An FHA domain and a helical minibinder: replacements at the interface, round by round

The binder covers a patch of an FHA domain-containing protein from Micromonosporaceae. The patch has a greasy centre, formed by strand and loop residues, and charged loops around it. FHA domains are best known for recognising phosphothreonine peptides. Structures and binding effects alike are computed here, not measured.

Target sequence: MLPGPTSADVAFGHRPGGRDGFTASRVLRWTATAVPDRKFYAATGLRSPRAPFPVHCPARRFVLTGTQAWIGWRGDTLRPRPEIDLGGWSGDPGVSRLHALLQAGPDGWTLLEPGSLGGTAVNDVYTPVPVDVLIPVGHGTRIHVGVWTTITLRAETVDVG
Starting binder sequence: MLRVRFERPGRGTVQEYVIRDRDDAKDAKILLRLDGRNAKRQGDPLTPEEQRRLDEILRELDRFMERMRR

Backbone model:
């Protein structure tokens, strides 16, 4: 008999029989949350004040359901909307239509920068990543695009009904 | 206006783009290069002939972008 708080055995995932099928029903759900980022803006905007920091730009949340996700905006209705669509009237003017690509991997994602105008940076290192180089990214990674936008990747385990 | 078409005979894949401005050309280049990279990763790289045709399309897109520089 195990003593202590984990004797809330009733909450345990250690019970026999349930764990086998229960584990098979759990998957990772990935989200990307885009926010205006004053720290990133200060690093870029001081040299080019043509794009002011937005007054009203709430966080935008995207659930990543496929094996890839474009970061960008829909420039033409003849093409599919990017999965992380940063367009709109309060959109970041430094974000390209096909700005950066996330591709699913076994333990997270890879980030690919195909040659956007302003580049793509990660984790508060504001020097752009190399063009056409696959960069591993995952839970908690911050991706900086445009003039002031930072996208944070999050992973959470959810039950699949 | 420019139309570009890339296909791989026998594989049933066709990529076709209508290019109206520099941004369309830039997008097409990105997508065409990505598909070539993905084909290689999947063990089905472009043949030398396919690669030559892709390179010609990429150069045509570059020329279009240069003509539309403004």
């Amino acid at each position: 008999m195990l003593p202590g708080p984990t004797s809330a055995d009733v909450a345990f995932g250690h019970r026999p029989g349930g764990r086998d099928g229960f584990t098979a029903s759990r998957v990772l759900r990935w989200t990307a949350t885009a926010v205006p980022d004053r720290k990133f803006y200060a690093a870029t905007g001081l040299r080019s004040p043509r794009a002011p920091f937005p007054v009203h730009c709430p966080a935008r949340r995207f659930v990543l359901t496929g094996t890839q996700a474009w970061i960008g905006w829909r420039g033409d209705t003849l093409r599919p909307r990017p999965e992380i669509d940063l367009g709109g009237w309060s959109g970041d003017p430094g974000v390209s239509r096909l700005h950066a690509l996330l591709q699913a991997g076994p333990d997270g994602w890879t980030l690919l920068e195909p040659g956007s105008l302003g580049g793509t940076a990660v984790n508060d290192v504001y020097t752009p990543v190399p063009v056409d180089v696959l960069i591993p990214v995952g839970h908690g990674t911050r991706i900086h695009v445009g003039v002031w936008t930072t996208i944070t990747l999050r992973a959470e385990t959810v039950d699949v009904g | 206006m420019l139309r570009v078409r890339f296909e791989r005979p026998g594989r049933g894949t066709v990529q076709e783009y209508v290019i109206r401005d520099r941004d369309d050309a830039k997008d097409a280049k990105i997508l065409l290069r990505l598909d070539g990279r993905n084909a290689k990763r999947q063990g089905d790289p472009l043949t030398p002939e396919e690669q030559r045709r892709l390179d010609e399309i990429l150069r045509e897109l570059d020329r279009f972008m240069e003509r539309m520089r403004r």

On the target, W70, L98, L101, L112 and P114 offer hydrophobic surface, D76 and D132 carry negative charge, and R79 and R97 carry positive charge. The starting binder, a 70-residue minibinder, meets them mostly through its first helix. Its I30, L31 and L34 cover greasy surface, D24 and D27 pair with target arginines, R37 pairs with D132, and R20, in a loop before the helix, pairs with D76. Each round makes its replacements together on the baseline, the best design so far.

1. Q: The round makes R to Y at position 20 and N to L at position 38. In the baseline, loop residue R20 forms a salt bridge with target D76, and helix residue N38 makes slight contact with target Q103. What happens to predicted binding?
A: It is far weaker, and the baseline stays. The model cannot place this variant reliably, so its new contacts are unknown. Tyrosine has no positive charge to pair with D76, which may be part of the cause.

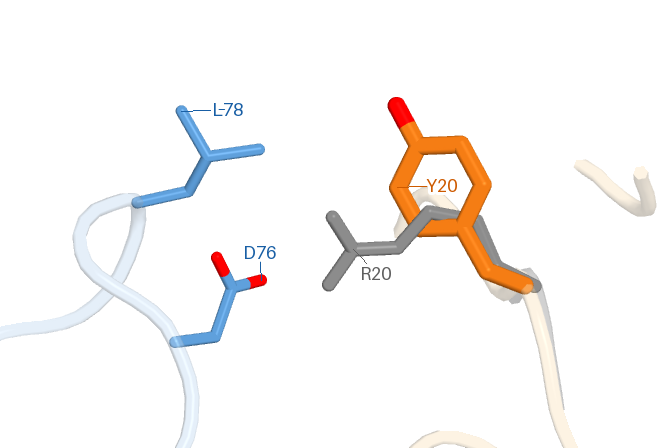
R to Y at position 20, laid onto the earlier design's pose, with the old side chain gray, the new one orange and target residues D76 and L78 blue. Only one of the repeated predictions is pictured each time, with dashes for its possible hydrogen bonds; the discussion ignores those that don't recur across predictions.

2. Q: Now the helix changes, with L to Q at position 34 and R to F at position 41. L34 packs against target L101, while R41 only grazes Q103. How does the pair rank?
A: Far worse than the baseline, which is kept. No dependable pose comes out. Glutamine is polar, so it is probably a poor match for the greasy surface at L101, though R41 changes too.

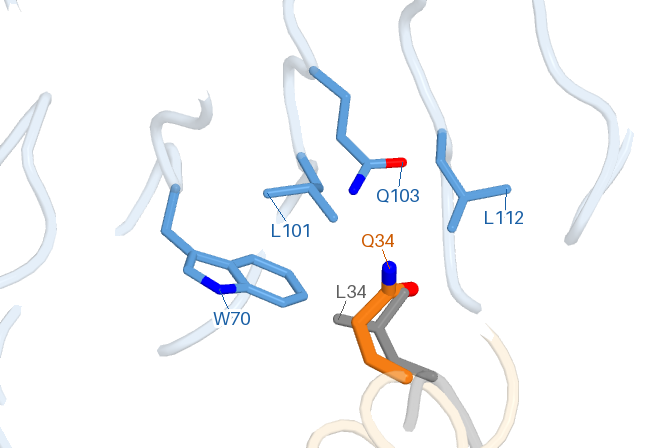
L to Q at position 34, near target residues W70, L101, Q103 and L112.

3. Q: Consider D to L at position 24, L to K at position 31 and L to Y at position 34, all on the helix. D24 forms a salt bridge with target R97 but also sits near the like charge of D76. L31 packs on W70 and L98, and L34 on L101. Is the result a better predicted binder?
A: No, it is a far poorer one, and the baseline is unchanged. The binding pose is too uncertain to read contacts from. One likely problem is K31, which would bring a charge to the hydrophobic surface of W70 and L98.

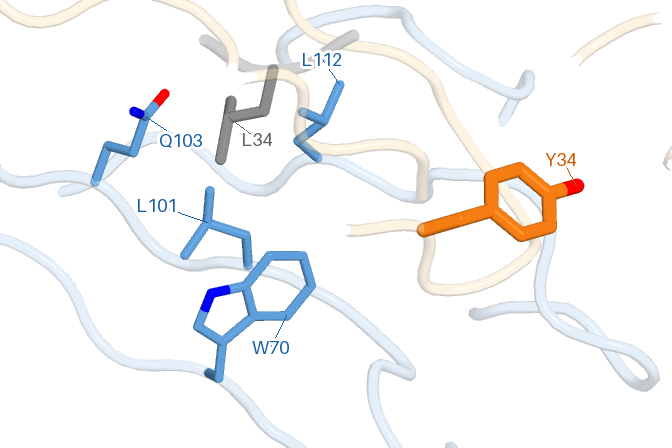
L to Y at position 34, laid onto the earlier design's pose, near target residues W70, L101, Q103 and L112.

4. Q: This round pairs L to F at position 34 with R to K at position 37. L34 packs on target L101, and R37, further along the helix, forms a salt bridge with D132. Does binding improve?
A: The pair is predicted to diminish binding greatly, so the baseline holds. The variant's pose cannot be trusted. Phenylalanine is still hydrophobic and lysine still positive, so the earlier contacts do not explain so large a drop.

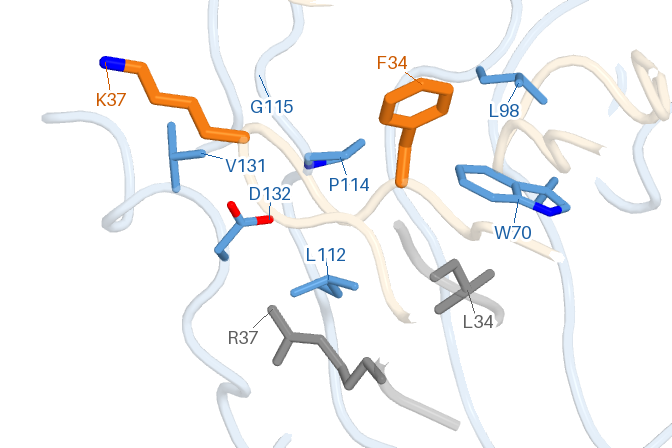
L to F at position 34 and R to K at position 37, laid onto the earlier design's pose, near target residues W70, L98, L112, P114, G115, V131 and D132.

5. Q: R to L at position 20 joins D to E at position 24. R20 pairs with target D76, and D24 pairs with R97 while lying near D76. Where does the variant rank?
A: It ranks far worse, and the baseline carries on. Its placement on the target is unresolved. Leucine cannot form a salt bridge with D76, a plausible loss, but the round does not separate it from the change at position 24.

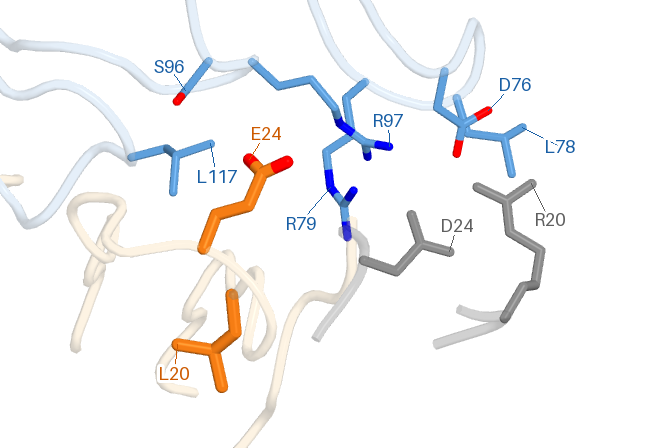
D to E at position 24 and R to L at position 20, laid onto the earlier design's pose, near target residues D76, L78, R79, S96, R97 and L117.

6. Q: The helix takes K to F at position 26, D to E at position 27 and L to F at position 34. K26 has no lasting contact with the target. D27 forms salt bridges with R79 and R97 and also packs on L98, and L34 packs on L101. What is the effect?
A: Predicted binding is far weaker, leaving the baseline in place. Again the model commits to no pose. Glutamate keeps the charge of D27, so loss of charge there cannot be the reason, and the contacts do not show what is.

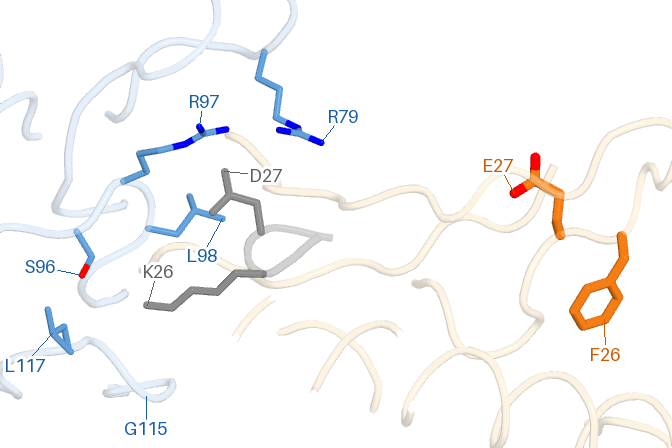
D to E at position 27 and K to F at position 26, laid onto the earlier design's pose, near target residues R79, S96, R97, L98, G115 and L117.

7. Q: Here R becomes L at position 20, I becomes A at position 30 and R becomes E at position 37. R20 pairs with target D76, I30 packs on W70, L98 and P114, and R37 pairs with D132. How does the design fare?
A: It is a far poorer predicted binder than the baseline, which remains. Its contacts cannot be read with confidence. E37 would put a negative charge near negative D132, which may contribute alongside the other changes.

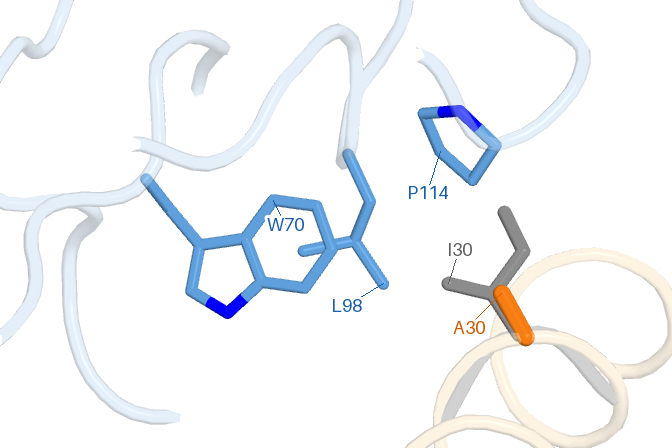
I to A at position 30, laid onto the earlier design's pose, near target residues W70, L98 and P114.

8. Q: Take R to K at position 20 with R to L at position 41. R20 forms the salt bridge with target D76, and R41 lightly touches Q103. Does keeping a positive charge at position 20 preserve binding?
A: Not in this combination, which ranks far worse, so the baseline stays. K20 does keep the salt bridge with D76, but L41 has no lasting contact and the whole pose shifts. D27 loses its salt bridge with R79, and R37 loses its own with D132. Those lost charge pairs probably matter.

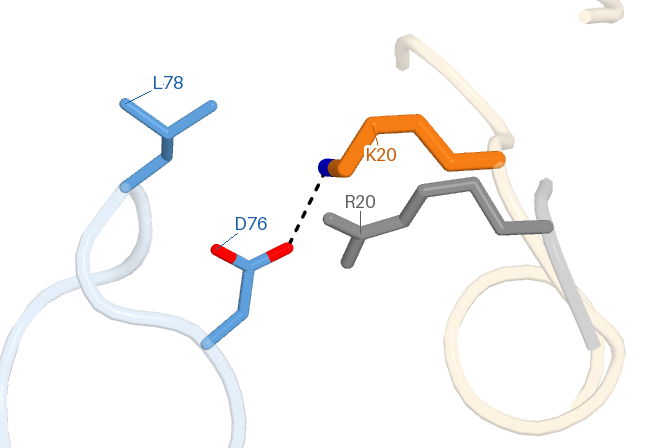
R to K at position 20, near target residues D76 and L78.

9. Q: Two charged helix positions change, D to E at position 27 and R to Q at position 37. D27 pairs with target R79 and R97 and packs on L98, while R37 pairs with D132. Is predicted binding stronger or weaker?
A: Weaker, by a wide margin, and the baseline is retained. No pose is firm enough to interpret. Glutamate has the same charge as aspartate but is longer, so it may fit less well, though Q37 could equally be at fault.

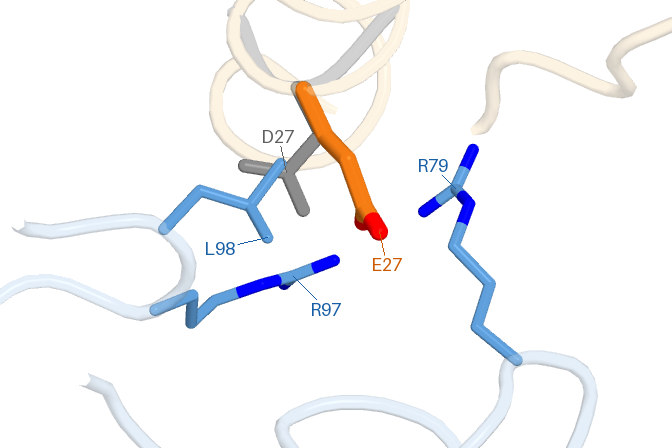
D to E at position 27, laid onto the earlier design's pose, near target residues R79, R97 and L98.

10. Q: The replacements are D to Y at position 23, L to I at position 34 and N to V at position 38. D23, early in the helix, packs on target R97, L34 packs on L101, and N38 makes marginal contact with Q103. What follows?
A: The trio is predicted to diminish binding greatly, and the baseline does not move. The variant has no reliable placement. Y23 gives up a negative charge beside positive R97, one possible cause among the three changes.

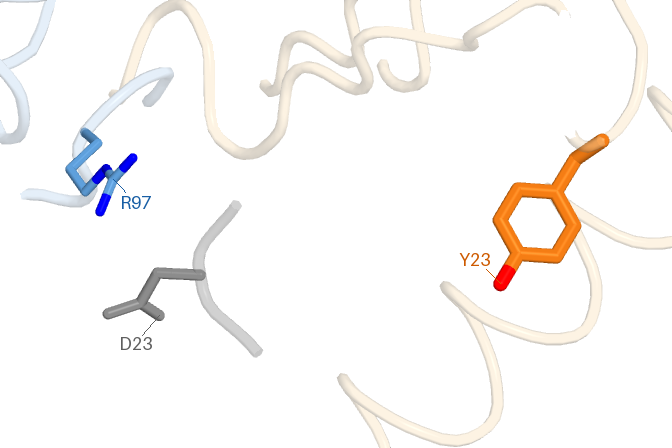
D to Y at position 23, laid onto the earlier design's pose, near target residue R97.

11. Q: Next come I to V at position 30, L to Y at position 34 and N to D at position 38. I30 packs on target W70, L98 and P114, L34 on L101, and N38 just reaches Q103. Does the set help?
A: It ranks far worse, and the baseline survives. The new contacts are left undetermined. V30 is smaller than isoleucine and may cover less of the greasy surface, but the round cannot single it out.

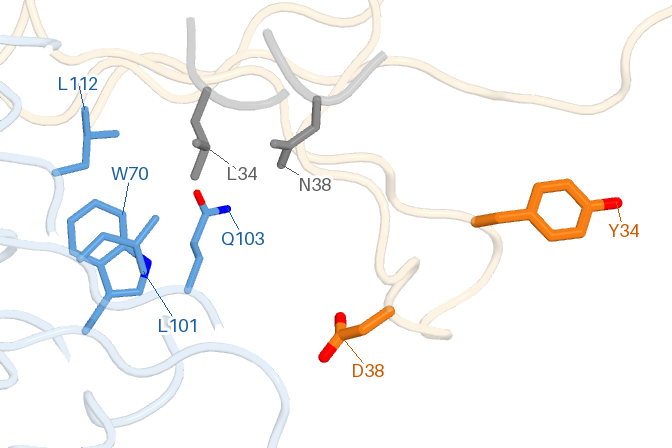
L to Y at position 34 and N to D at position 38, laid onto the earlier design's pose, near target residues W70, L101, Q103 and L112.

12. Q: D to E at position 24, L to G at position 34 and R to F at position 41 are made together. D24 pairs with target R97 near D76, L34 packs on L101, and R41 brushes Q103. How good is the result?
A: It is a far poorer predicted binder, so nothing is carried forward. The model gives no pose worth reading. Glycine has no side chain to cover hydrophobic surface, a likely weakness at position 34.

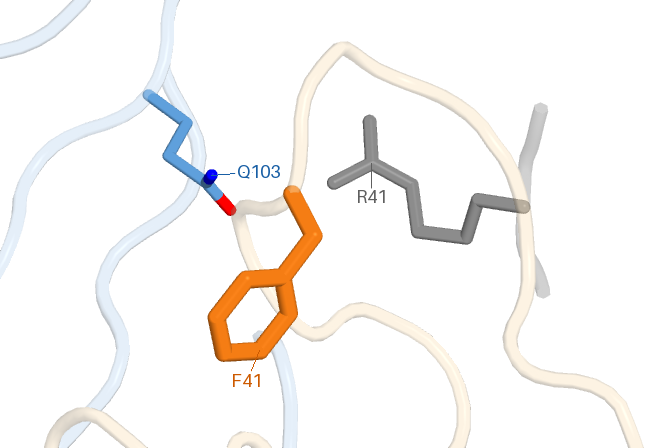
R to F at position 41, laid onto the earlier design's pose, near target residue Q103.

13. Q: This round has D to T at position 23, D to L at position 24 and L to A at position 31. D23 packs on target R97, D24 forms a salt bridge with it, and L31 packs on W70 and L98. Which way does binding go?
A: Predicted binding is far weaker, and the baseline stands. Where the variant would sit is unclear. The replacements strip negative charge from the area around R97, which probably hurts, while A31 is also a smaller hydrophobic residue.

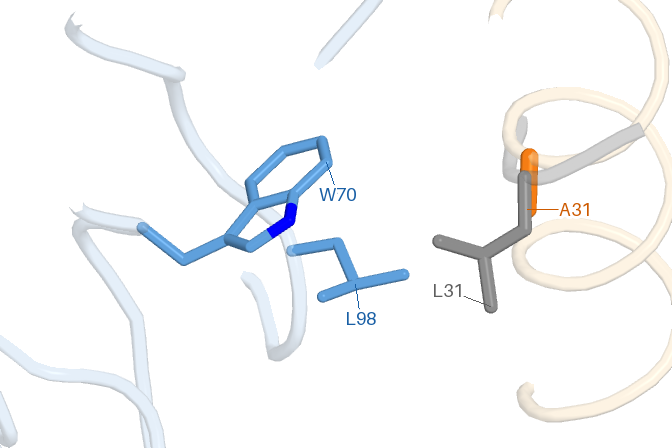
L to A at position 31, laid onto the earlier design's pose, near target residues W70 and L98.

14. Q: I to A at position 19, R to M at position 37 and Q to A at position 42 form the next set. I19, in a strand, and Q42, in the helix, have no lasting target contact, whereas R37 pairs with D132. What does the set do?
A: It ranks better, and all three replacements enter the baseline. M37 packs on target L112, and positions 19 and 42 still touch nothing steadily. R33 gains a hydrogen bond to the backbone of P114, and D23 trades its packing on R97 for a backbone hydrogen bond to it. R20 now lies near the like charge of R97, while D24 is no longer close to D76. Hydrophobic M37 suits L112, a likely but unisolated benefit.

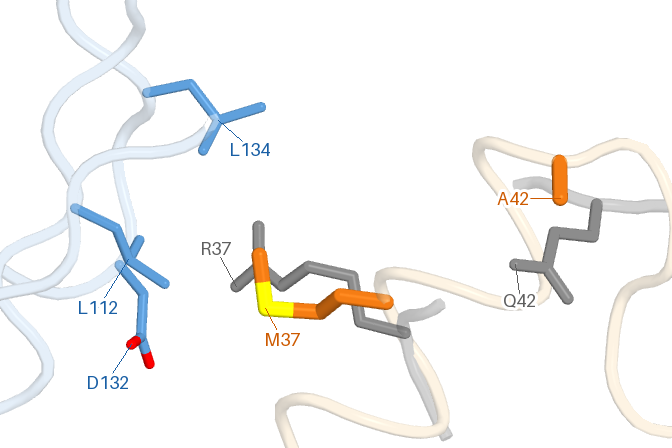
R to M at position 37 and Q to A at position 42, near target residues L112, D132 and L134.

15. Q: On this baseline the helix receives D to M at position 23, K to E at position 26 and N to E at position 38. D23 makes its backbone hydrogen bond to target R97, K26 lightly touches G115, S116 and L117, and N38 has slight contact with Q103. Is there a gain?
A: There is a large predicted loss of binding, and the baseline is kept. The pose is not dependable. M23 lacks the negative charge that suits R97, a possible factor.

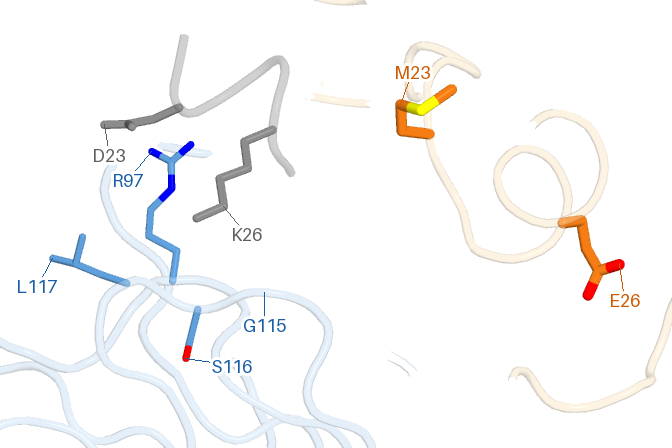
K to E at position 26 and D to M at position 23, laid onto the earlier design's pose, near target residues R97, G115, S116 and L117.

16. Q: Position 23 changes again, D to E, with D to N at position 35 and G to A at position 36. D23 has a backbone hydrogen bond to target R97, and the other two helix residues make no lasting target contact. How does this compare?
A: It is a better predicted binder, and all three replacements join the baseline. E23 packs on R97, while N35 and A36 remain without steady contacts. R20 is no longer near R97, D24 is again near D76, and D27 loses its packing on R79. E23 keeps a negative charge by R97, which may help, but the round does not isolate it.

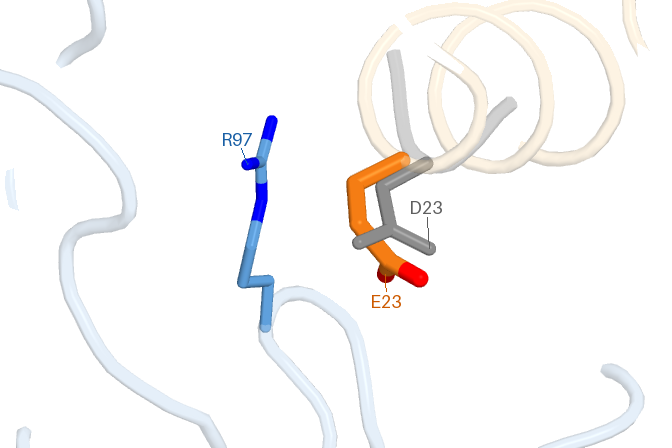
D to E at position 23, near target residue R97.

17. Q: The round makes R to F at position 20, E to Y at position 23 and R to K at position 41. R20 pairs with target D76, E23 packs on R97, and R41 now hydrogen-bonds to Q103 and packs on L134. What becomes of these contacts?
A: The variant ranks far worse, and the baseline remains. F20 has no lasting contact, Y23 keeps only a backbone hydrogen bond to R97, and K41 just touches Q103. K26 gains a hydrogen bond to the backbone of G115, which does not make up the difference. Uncharged F20 cannot pair with D76, probably one part of the loss.

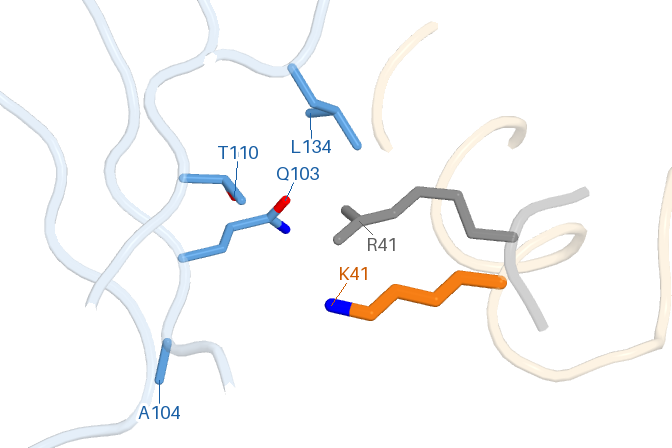
R to K at position 41, near target residues Q103, A104, T110 and L134.

18. Q: V to T at position 18 accompanies L to V at position 34. V18, in a strand, has no steady target contact, and L34 in this baseline packs on W70 and L101. What does the smaller side chain at position 34 bring?
A: The pair is predicted to boost binding, and both replacements are carried forward. V34 still packs on W70 but gives up L101, and T18 touches nothing steadily. D27 regains its packing on R79, R20 again lies near R97, and D24 moves out of D76's reach. Valine is smaller yet still hydrophobic, so it may fit better here, though T18 could also contribute.

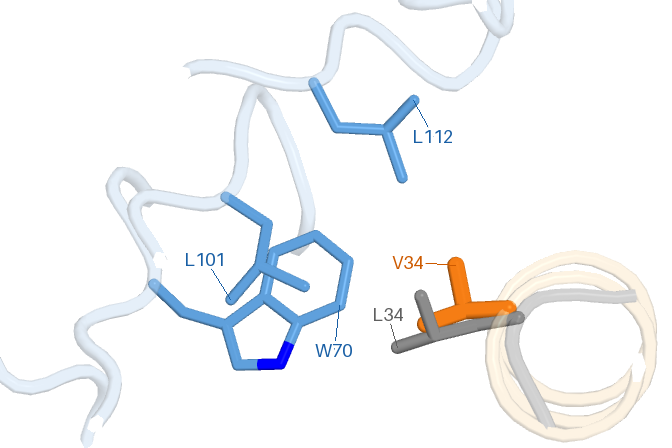
L to V at position 34, near target residues W70, L101 and L112.

19. Q: The replacements are I to K at position 30, R to F at position 33 and N to Q at position 38. I30 packs on target W70, L98 and P114. R33 hydrogen-bonds to the backbone of P114 and pairs with D132, and N38 hydrogen-bonds to Q103. Do the new residues do as well?
A: Predicted binding is far weaker, and the baseline is unchanged. K30 hydrogen-bonds to S116 and the backbone of L98 and packs on L98 and P114, but it leaves W70. F33 packs on L112, P114 and D132, and Q38 hydrogen-bonds to Q68 and packs on Q103. The pose shifts, and E23 loses its backbone hydrogen bond to R97, as D27 does its packing on R79. F33 cannot form the salt bridge with D132, a likely cost among several.

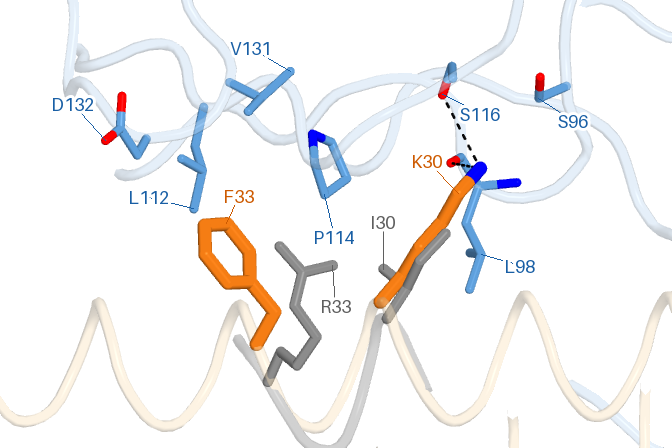
I to K at position 30 and R to F at position 33, near target residues S96, L98, L112, P114, S116, V131 and D132.

The overall best is the design from round 18, which ranks far better than the start.

Final binder sequence: MLRVRFERPGRGTVQEYTARDREDAKDAKILLRVNAMNAKRAGDPLTPEEQRRLDEILRELDRFMERMRR

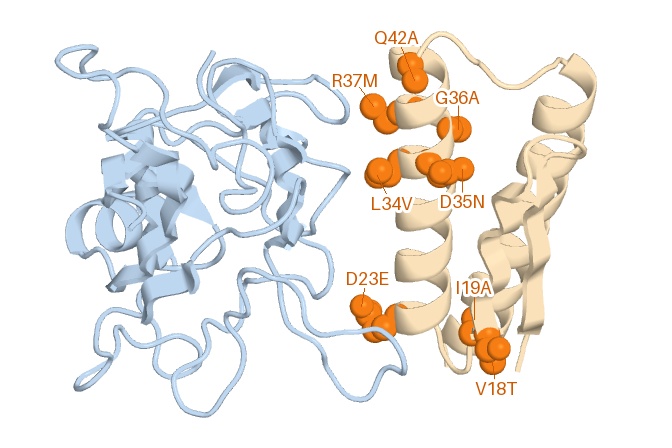
The whole final complex, with the target pale blue, the binder pale orange and the side chains that differ from the start as orange spheres.

What does this target want from a binder? Every round changes several positions, so these lessons are what the predictions favor, not proof about single residues.

At the greasy centre, the predictions favor hydrophobic side chains of the right size. I30 and L31 cover W70 and L98, and every round that replaces either one falls. Position 34 accepts leucine and, in the best design, valine, while rounds with glutamine, glycine, isoleucine or an aromatic residue there all fall. Position 37 does best as methionine, packing on L112 and D132. Lysine, glutamate and glutamine there all appear in losing rounds.

Around the centre, charge should oppose charge. An acidic residue at position 23 suits R97, with glutamate in the best design, and D24 and D27 pair with the target's arginines. Rounds that lengthen D24 or D27 to glutamate fall, so matching charge alone may not be enough. R20 answers D76, and R33 answers D132. Lysine at position 20 keeps its salt bridge, yet its round still falls.

Towards the far end of the helix, N38 and R41 both hydrogen-bond to Q103, and no round that replaces either one improves. The predictions therefore advise against charge or strong polarity over W70 and L98, bulky rings at position 34, and loss of the charges that face D76, R97 and D132. Positions 18, 19, 35, 36 and 42 make no steady contact, so their share in the gains stays open.